Designing a minibinder against a malvid pentatricopeptide repeat protein

The target was a pentatricopeptide repeat-containing protein from malvids, possibly a single domain of it: MCKLGLLNDALGVFREMSIRKCVPDVYTYCTLMDGLCKENRIEEAVLLLDEMQVEGCFPTPVTFNVLINGLCKKGELARAAKLMGK

The starting binder, and first baseline, had 72 residues: SRFERIVYKFWGKVRDVLESGASPSIKARRVRELIEEKKRELRENGLLYTPDAQGNIQTFRNVVEALEKQAQ

Predicted structure:
Amino acid sequence: MCKLGLLNDALGVFREMSIRKCVPDVYTYCTLMDGLCKENRIEEAVLLLDEMQVEGCFPTPVTFNVLINGLCKKGELARAAKLMGK
Amino acid sequence: SRFERIVYKFWGKVRDVLESGASPSIKARRVRELIEEKKRELRENGLLYTPDAQGNIQTFRNVVEALEKQAQ
């Protein structure tokens, strides 16, 4: 996923799934979070992490790796450390 | 799972290093040591060359790179 337009389209489909009571899986969340991190929209990726837990979709090591890598790229190691403790 | 237990154990160890009062260069050295320890444990369990394990190891390498930039 290397184009901004495809990310926004995917976010649109993702939000439609929520309205229609379609529960996204972990792969869907991870794909969106990875795209957000690559577009420097890390705060939106963090919000998705919180959202998936509220929805009962539990993060995996892959999920946390996505955010930890994004935070490391920005030099925010204190935030990365807090994710490692979860 | 055995893989997840190893992953969470070493994340805890890295968190302790990052939250310590050590200099960034000392933190980088400690994380490098943890990478080798984690690789040994994964190898002993037959897990080292799985894609999930390699991705998890790369995350630790990314931490080291970030620490080394802070040390400059």

However plausible, the structures and binding effects described here were predicted, not measured.

The first mutant was R15E/L18E/V63S. In binder helix 1, Arg15 lay against target Ala81 and Gly85, and Leu18 against target Ala81 and Met84; in helix 3, Val63 met target Cys72. What the swaps produced was much weaker predicted binding. No reliable complex emerged, probably because charged and polar groups suited these nonpolar contacts poorly.

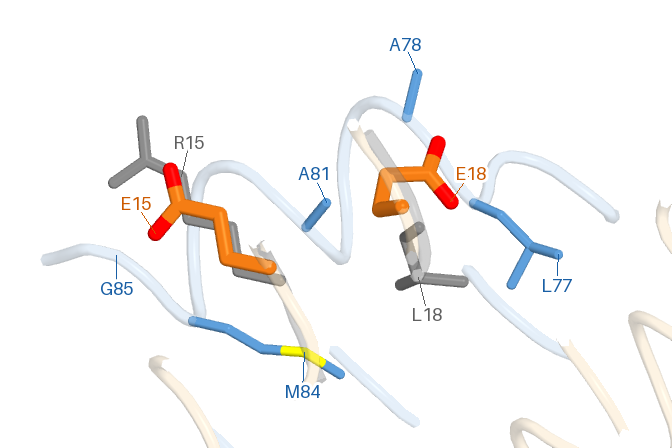
R15E/L18E laid onto the baseline pose near target Ala81, Met84 and Gly85, with old side chains gray, new ones orange and target residues blue. Here and below, any dashes link polar atoms that lie close in one sampled model; a bond that most other predictions lack is treated as absent in the text.

In V14I/L18I/D52Y/Q70S, the binder's Val14 and Leu18 had shared target Met84, while Asp52 and Gln70 in helix 3 had grazed target Val62 and Leu77, respectively. With these swaps, modelled binding appeared diminished. Both isoleucines kept the old contacts, Tyr52 settled against target Val62, and Ser70 had no stable partner. The contacts did not explain the decline.

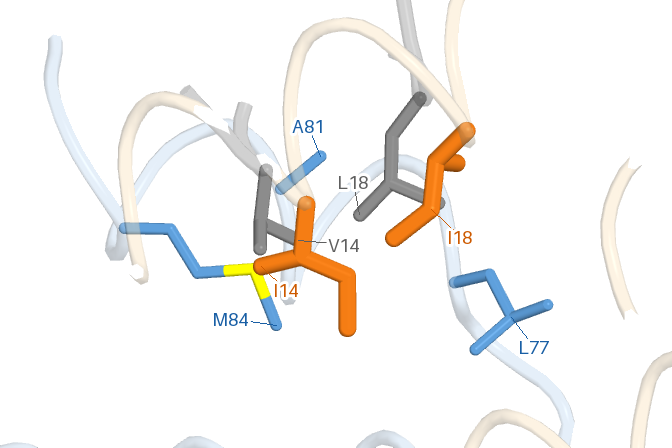
V14I/L18I beside target Leu77, Ala81 and Met84.

T59S/V63Y altered binder helix 3, where Thr59 hydrogen-bonded to target Asn65 and Asn69, and Val63 touched target Cys72. Grafting the pair onto the baseline greatly loosened its predicted grip. The binder could not be placed with confidence; perhaps threonine's methyl group was missed, or tyrosine was too bulky.

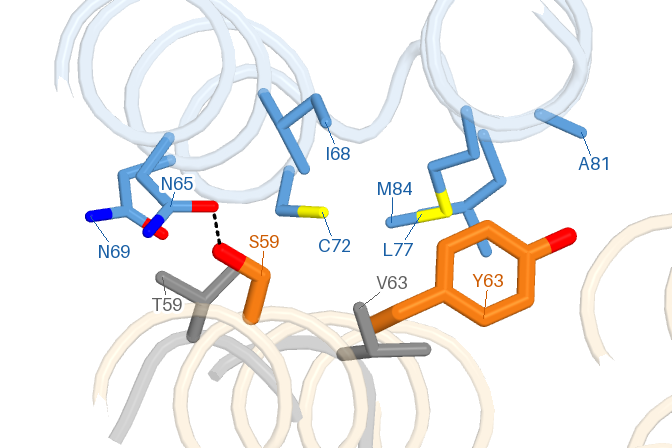
T59S/V63Y with target Asn65, Ile68, Asn69 and Cys72.

E4D/L18E/Q70D replaced the binder's Leu18, which rested on target Ala81 and Met84, and two peripheral residues that brushed target Pro61 and Leu77. Computed binding moved downward from the baseline. The pose became uncertain, plausibly because burying a carboxylate in leucine's place is costly.

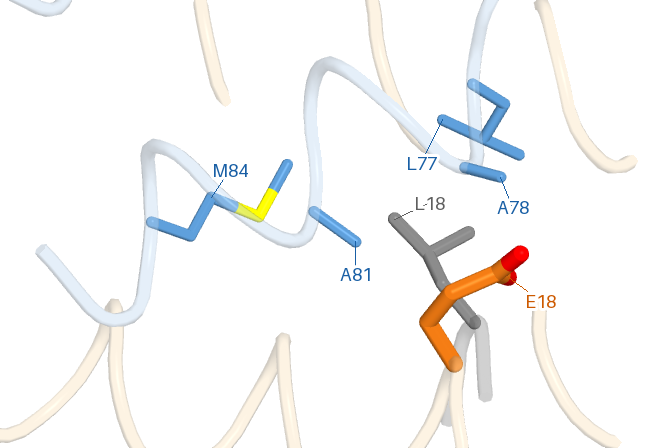
L18E near target Leu77, Ala81 and Met84.

A66G/L67F changed two neighbors in binder helix 3. Both contacted target Leu77, and the alanine also met target Cys72. The predicted consequence was sharply weakened binding. No dependable pose was found. Glycine may have destabilized the helix, or the rigid phenyl ring may have fitted badly.

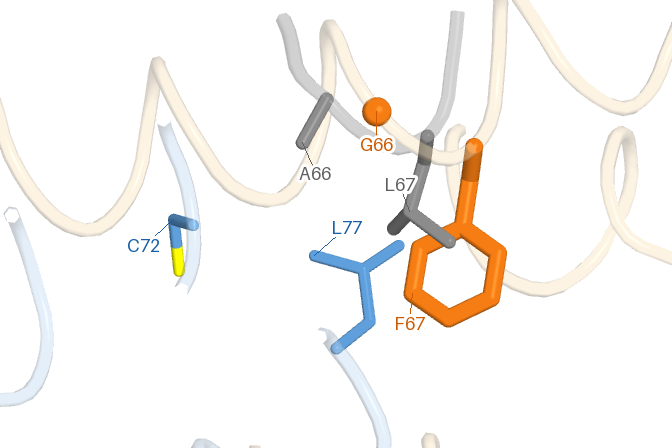
A66G/L67F beside target Cys72 and Leu77.

E4D/L67F shortened binder Glu4, which skimmed target Pro61, and enlarged binder Leu67, which lay on target Leu77. The pair seemed to hurt predicted binding badly. Placement was again unreliable, and two large losses sharing L67F cast suspicion on the ring without isolating it.

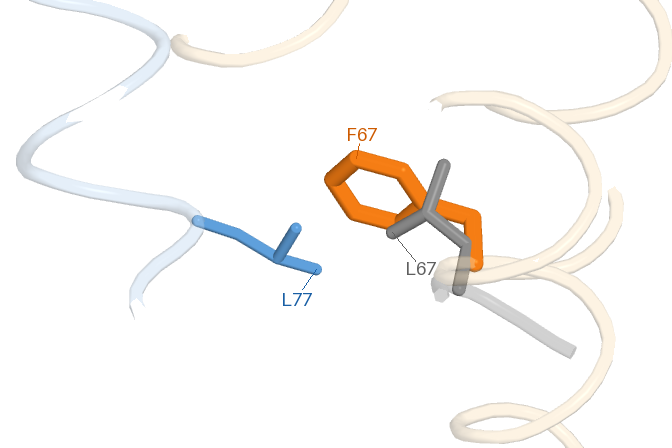
L67F beside target Leu77.

V7R/W11Q/V63I/Q70I included binder Trp11, which reached from helix 1 across target Pro61, Phe64, Ile68 and Met84. The two valines touched target Pro61 and Cys72, and the glutamine grazed target Leu77. These swaps produced far weaker computed binding. No convincing complex formed, likely because polar side chains at binder positions 7 and 11 covered the hydrophobic patch poorly.

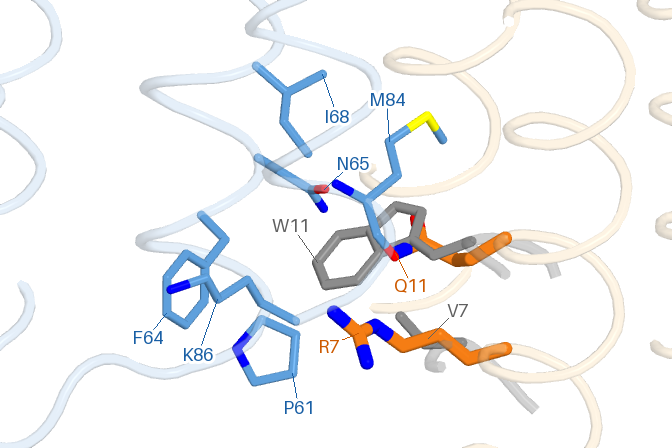
V7R/W11Q with target Pro61, Phe64, Ile68 and Met84.

W11F/G12D/K39E/Q70E changed the same tryptophan and added three acids. Binder Gly12 and Gln70 had only skirted the target, and Lys39 in helix 2 had no lasting contact. In their presence, predicted binding appeared enhanced, and this mutant became the baseline. Phe11 retained target Phe64, Ile68 and Met84, while binder Phe3, Tyr8 and Arg15 picked up target Pro61, Phe64 and Met84, respectively. Binder Thr59 lost its hydrogen bond to target Asn69. The smaller ring may have let helix 1 settle closer, though the acids could also have contributed.

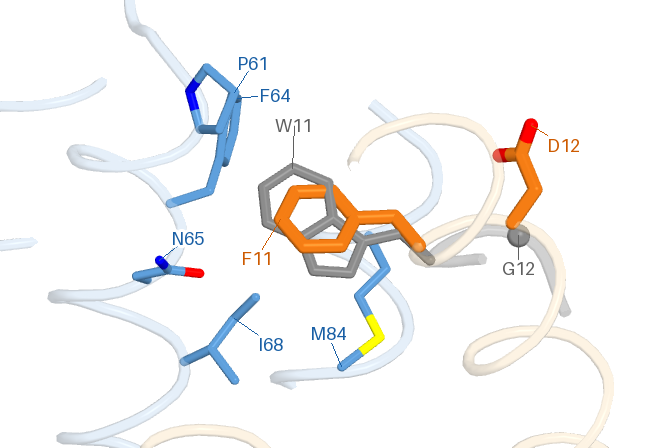
W11F/G12D with target Pro61, Phe64, Ile68 and Met84.

F11Q/T59L/V63I/A66V replaced that ring and enlarged three binder helix 3 residues lying along target Ile68, Asn69, Cys72 and Leu77. Adding the swaps loosened the baseline's modelled grip. Gln11 kept only target Met84, and binder Phe3, Glu4 and Val7 all left target Pro61. New helix 3 contacts apparently could not make up for the loosening of helix 1.

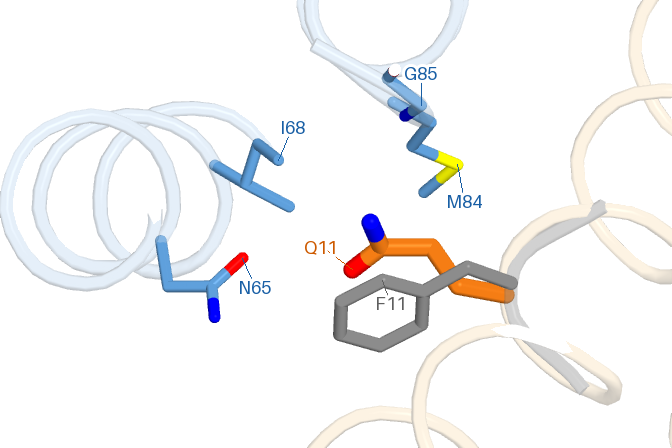
F11Q near target Asn65, Ile68 and Met84, with the old binder laid onto the new pose.

N56Q/F60Y concerned binder helix 3, where Asn56 hydrogen-bonded to target Asn65 and Phe60 leaned on target Ile68 and Met84. Predicted binding moved steeply downward. Gln56 scarcely reached target Asn65, Tyr60 took over the hydrogen bond, and helix 1 lost contacts with target Pro61 and Phe64. Accommodating the new hydroxyl may have shifted the binder.

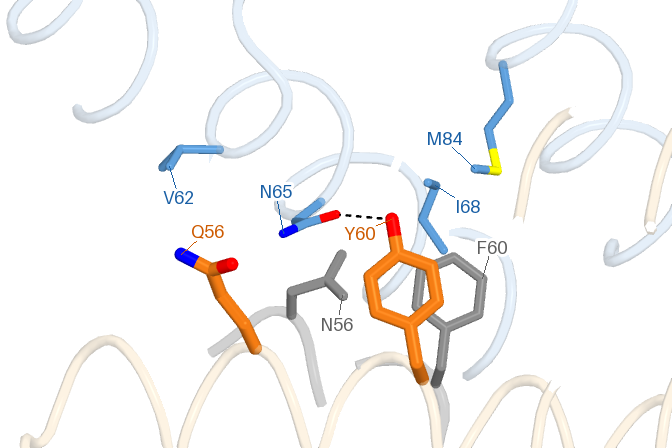
N56Q/F60Y with target Val62, Asn65, Ile68 and Met84.

F3Y/V14I modified binder helix 1, where Phe3 touched target Pro61 and Val14 touched target Met84. The computed consequence was strengthened binding, and both swaps were carried forward. Tyr3 only brushed its partner, while Ile14 stayed on the methionine. Binder Thr59 regained its hydrogen bond to target Asn69 and binder Ala66 met target Cys72, although binder positions 52, 56 and 60 lost some packing. A small repositioning may have helped, but neither swap could be credited alone.

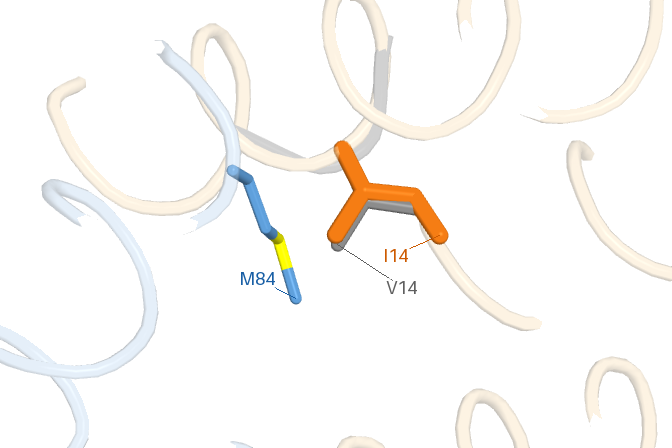
V14I beside target Met84.

A66L/L67A/E70L rearranged the binder around target Leu77, which Ala66 and Leu67 contacted and Glu70 grazed. The combination seemed to hurt modelled binding. Both new leucines reached that target residue, but Ala67 hardly did, and binder Leu18 lost target Met84. Nearby bulk was apparently no substitute for the original fit.

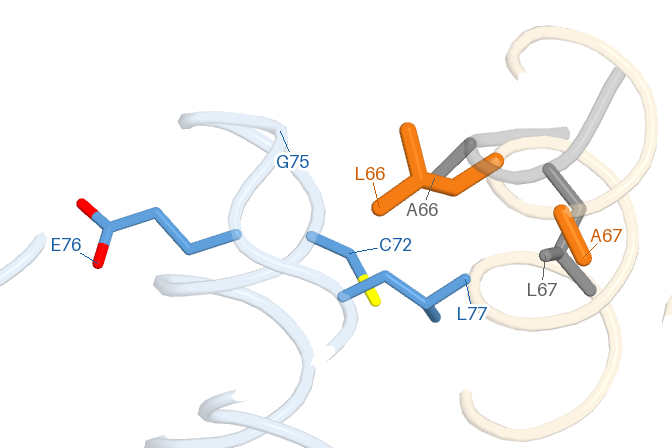
A66L/L67A with target Cys72, Gly75 and Leu77.

N56Y/T59S changed binder Asn56 and Thr59, the hydrogen-bond partners of target Asn65 and Asn69, respectively. What it produced was much weaker predicted binding. The pose was unresolved. Tyrosine may have crowded the polar site, and T59S had now accompanied two large losses.

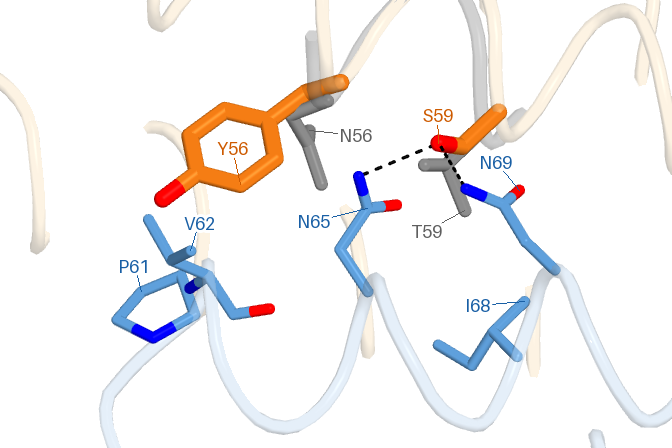
N56Y/T59S near target Asn65, Ile68 and Asn69.

K38F/N56Q/Q58K lengthened the binder's partner for target Asn65 and replaced binder Lys38 (helix 2) and Gln58 (helix 3), neither in steady contact. With these swaps, computed binding appeared enhanced, making this the baseline. Gln56 kept the hydrogen bond, and the other two still had no stable target partner, so the contacts left the gain unexplained. The result suggested that F60Y had driven the loss with N56Q/F60Y, although the backgrounds differed.

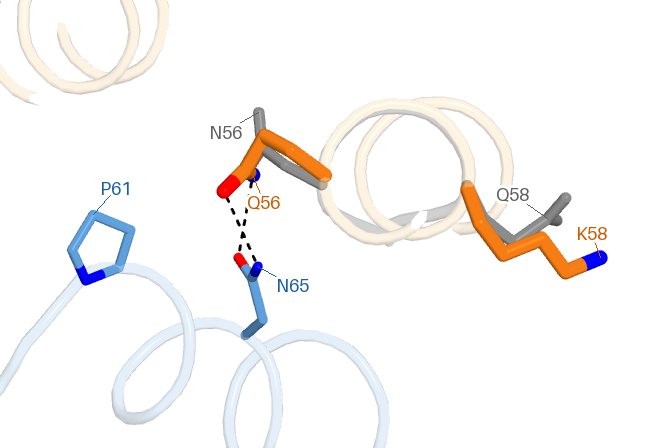
N56Q/Q58K with target Pro61 and Asn65.

E4M/R15H/T59D affected three binder contacts: Glu4 with target Pro61, Arg15 with target Ala81, Met84 and Gly85, and Thr59 with target Asn65, Ile68 and Asn69. Grafting it onto the baseline greatly loosened the predicted grip. Met4 kept the proline contact, His15 hydrogen-bonded to the backbone of target Ala81, and Asp59 bonded to both asparagines. However, Asp59 left target Ile68 and binder Val63 left target Cys72. The extra hydrogen bonds probably could not repay lost packing and a partly buried charge.

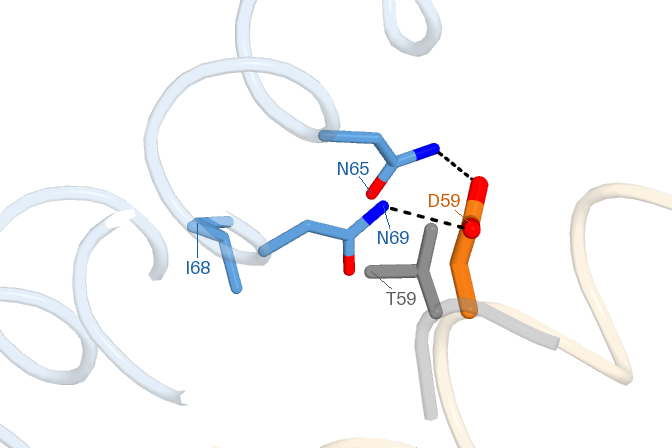
T59D among target Asn65, Ile68 and Asn69.

V7I/R15M enlarged binder Val7, on target Pro61, and removed the charge of binder Arg15, beside target Ala81, Met84 and Gly85. Modelled binding moved far below the baseline. Without a trustworthy pose the cause was unclear, though arginine's long stem and water-friendly tip may have suited this edge better.

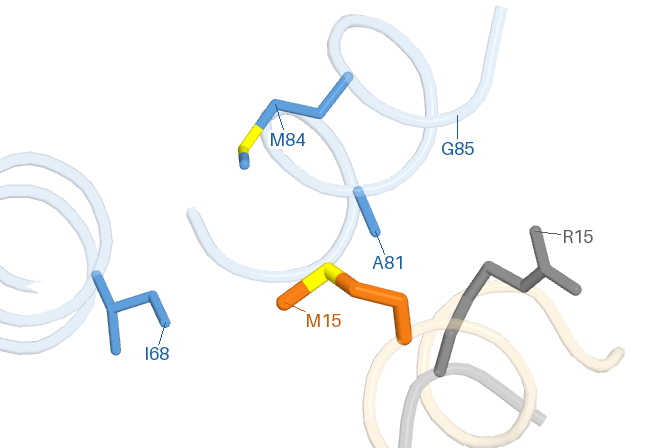
R15M near target Ala81, Met84 and Gly85.

In V7I/F11I/D12E/E65K, binder Val7 had touched target Pro61 and binder Phe11 had covered target Phe64, Ile68 and Met84; the two acids had little or no contact. The predicted consequence was weakened binding. Ile11 held only target Met84, the other new residues had no stable partner, and binder Glu4 and Tyr8 lost their packing. Isoleucine presumably lacked the ring's reach.

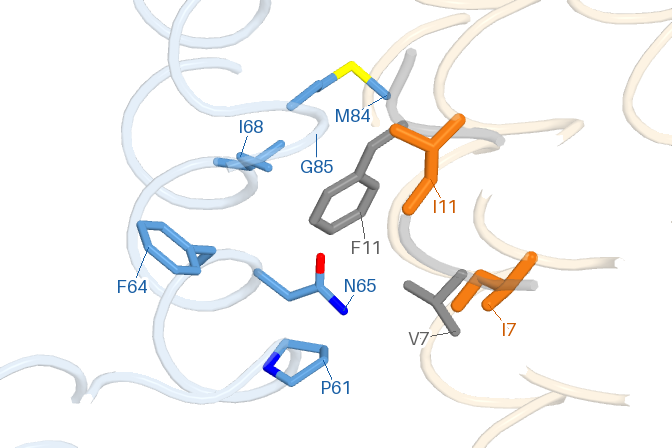
V7I/F11I with target Pro61, Phe64, Ile68 and Met84.

F11I/R15Y/E19A replaced binder Phe11 and Arg15, which shared target Met84, and binder Glu19, which skimmed target Ala81 from the same helix. It seemed to hurt computed binding severely. No reliable arrangement emerged, perhaps because losing the arginine compounded the loss of the phenyl ring.

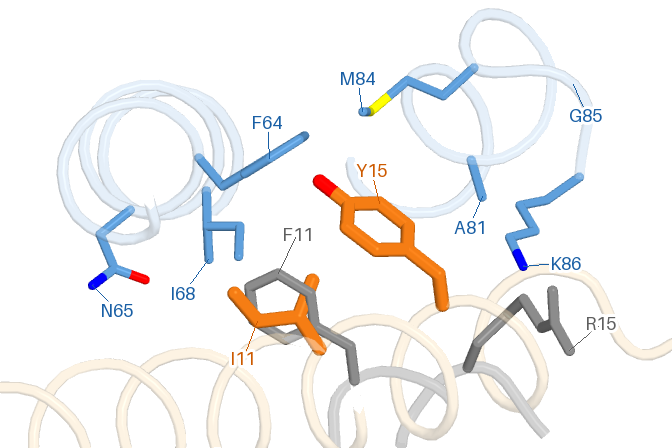
F11I/R15Y with target Phe64, Ile68, Ala81 and Met84.

The best design overall came from K38F/N56Q/Q58K, added to W11F/G12D/K39E/Q70E and F3Y/V14I, and was predicted to bind far better than the start: SRYERIVYKFFDKIRDVLESGASPSIKARRVRELIEEFERELRENGLLYTPDAQGQIKTFRNVVEALEKEAQ

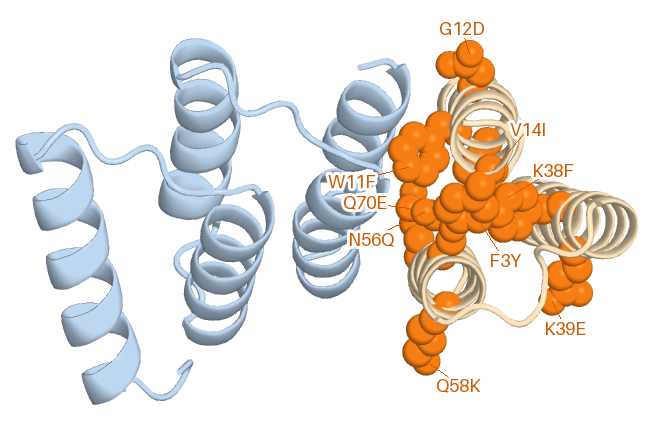
The final complex, with the target pale blue, the binder pale orange and side chains differing from the start as orange spheres.

On binder helix 1, the predictions favored an aromatic residue at position 11, phenylalanine in the best design, covering target Phe64, Ile68 and Met84. Binder Glu4, Val7 and Tyr8 flanked it at target Pro61, while binder Ile14, Arg15 and Leu18 covered the target from Ala81 to Gly85. On helix 3, they favored neutral hydrogen-bonding side chains facing target Asn65 and Asn69: an amide at 56, threonine at 59 and the never-varied Asn62. Beyond these, the binder's aliphatic Val63, Ala66 and Leu67 fitted target Cys72 and Leu77.

The predictions disfavored mutants that removed the ring at binder position 11, replaced Val7, Arg15 or Thr59, put an acid at 18, or introduced tyrosine at 56, 60 or 63 or phenylalanine at 67. Because swaps always came in groups, each preference remained an inference. Overall, the models favored keeping both helices seated over adding contacts at one spot.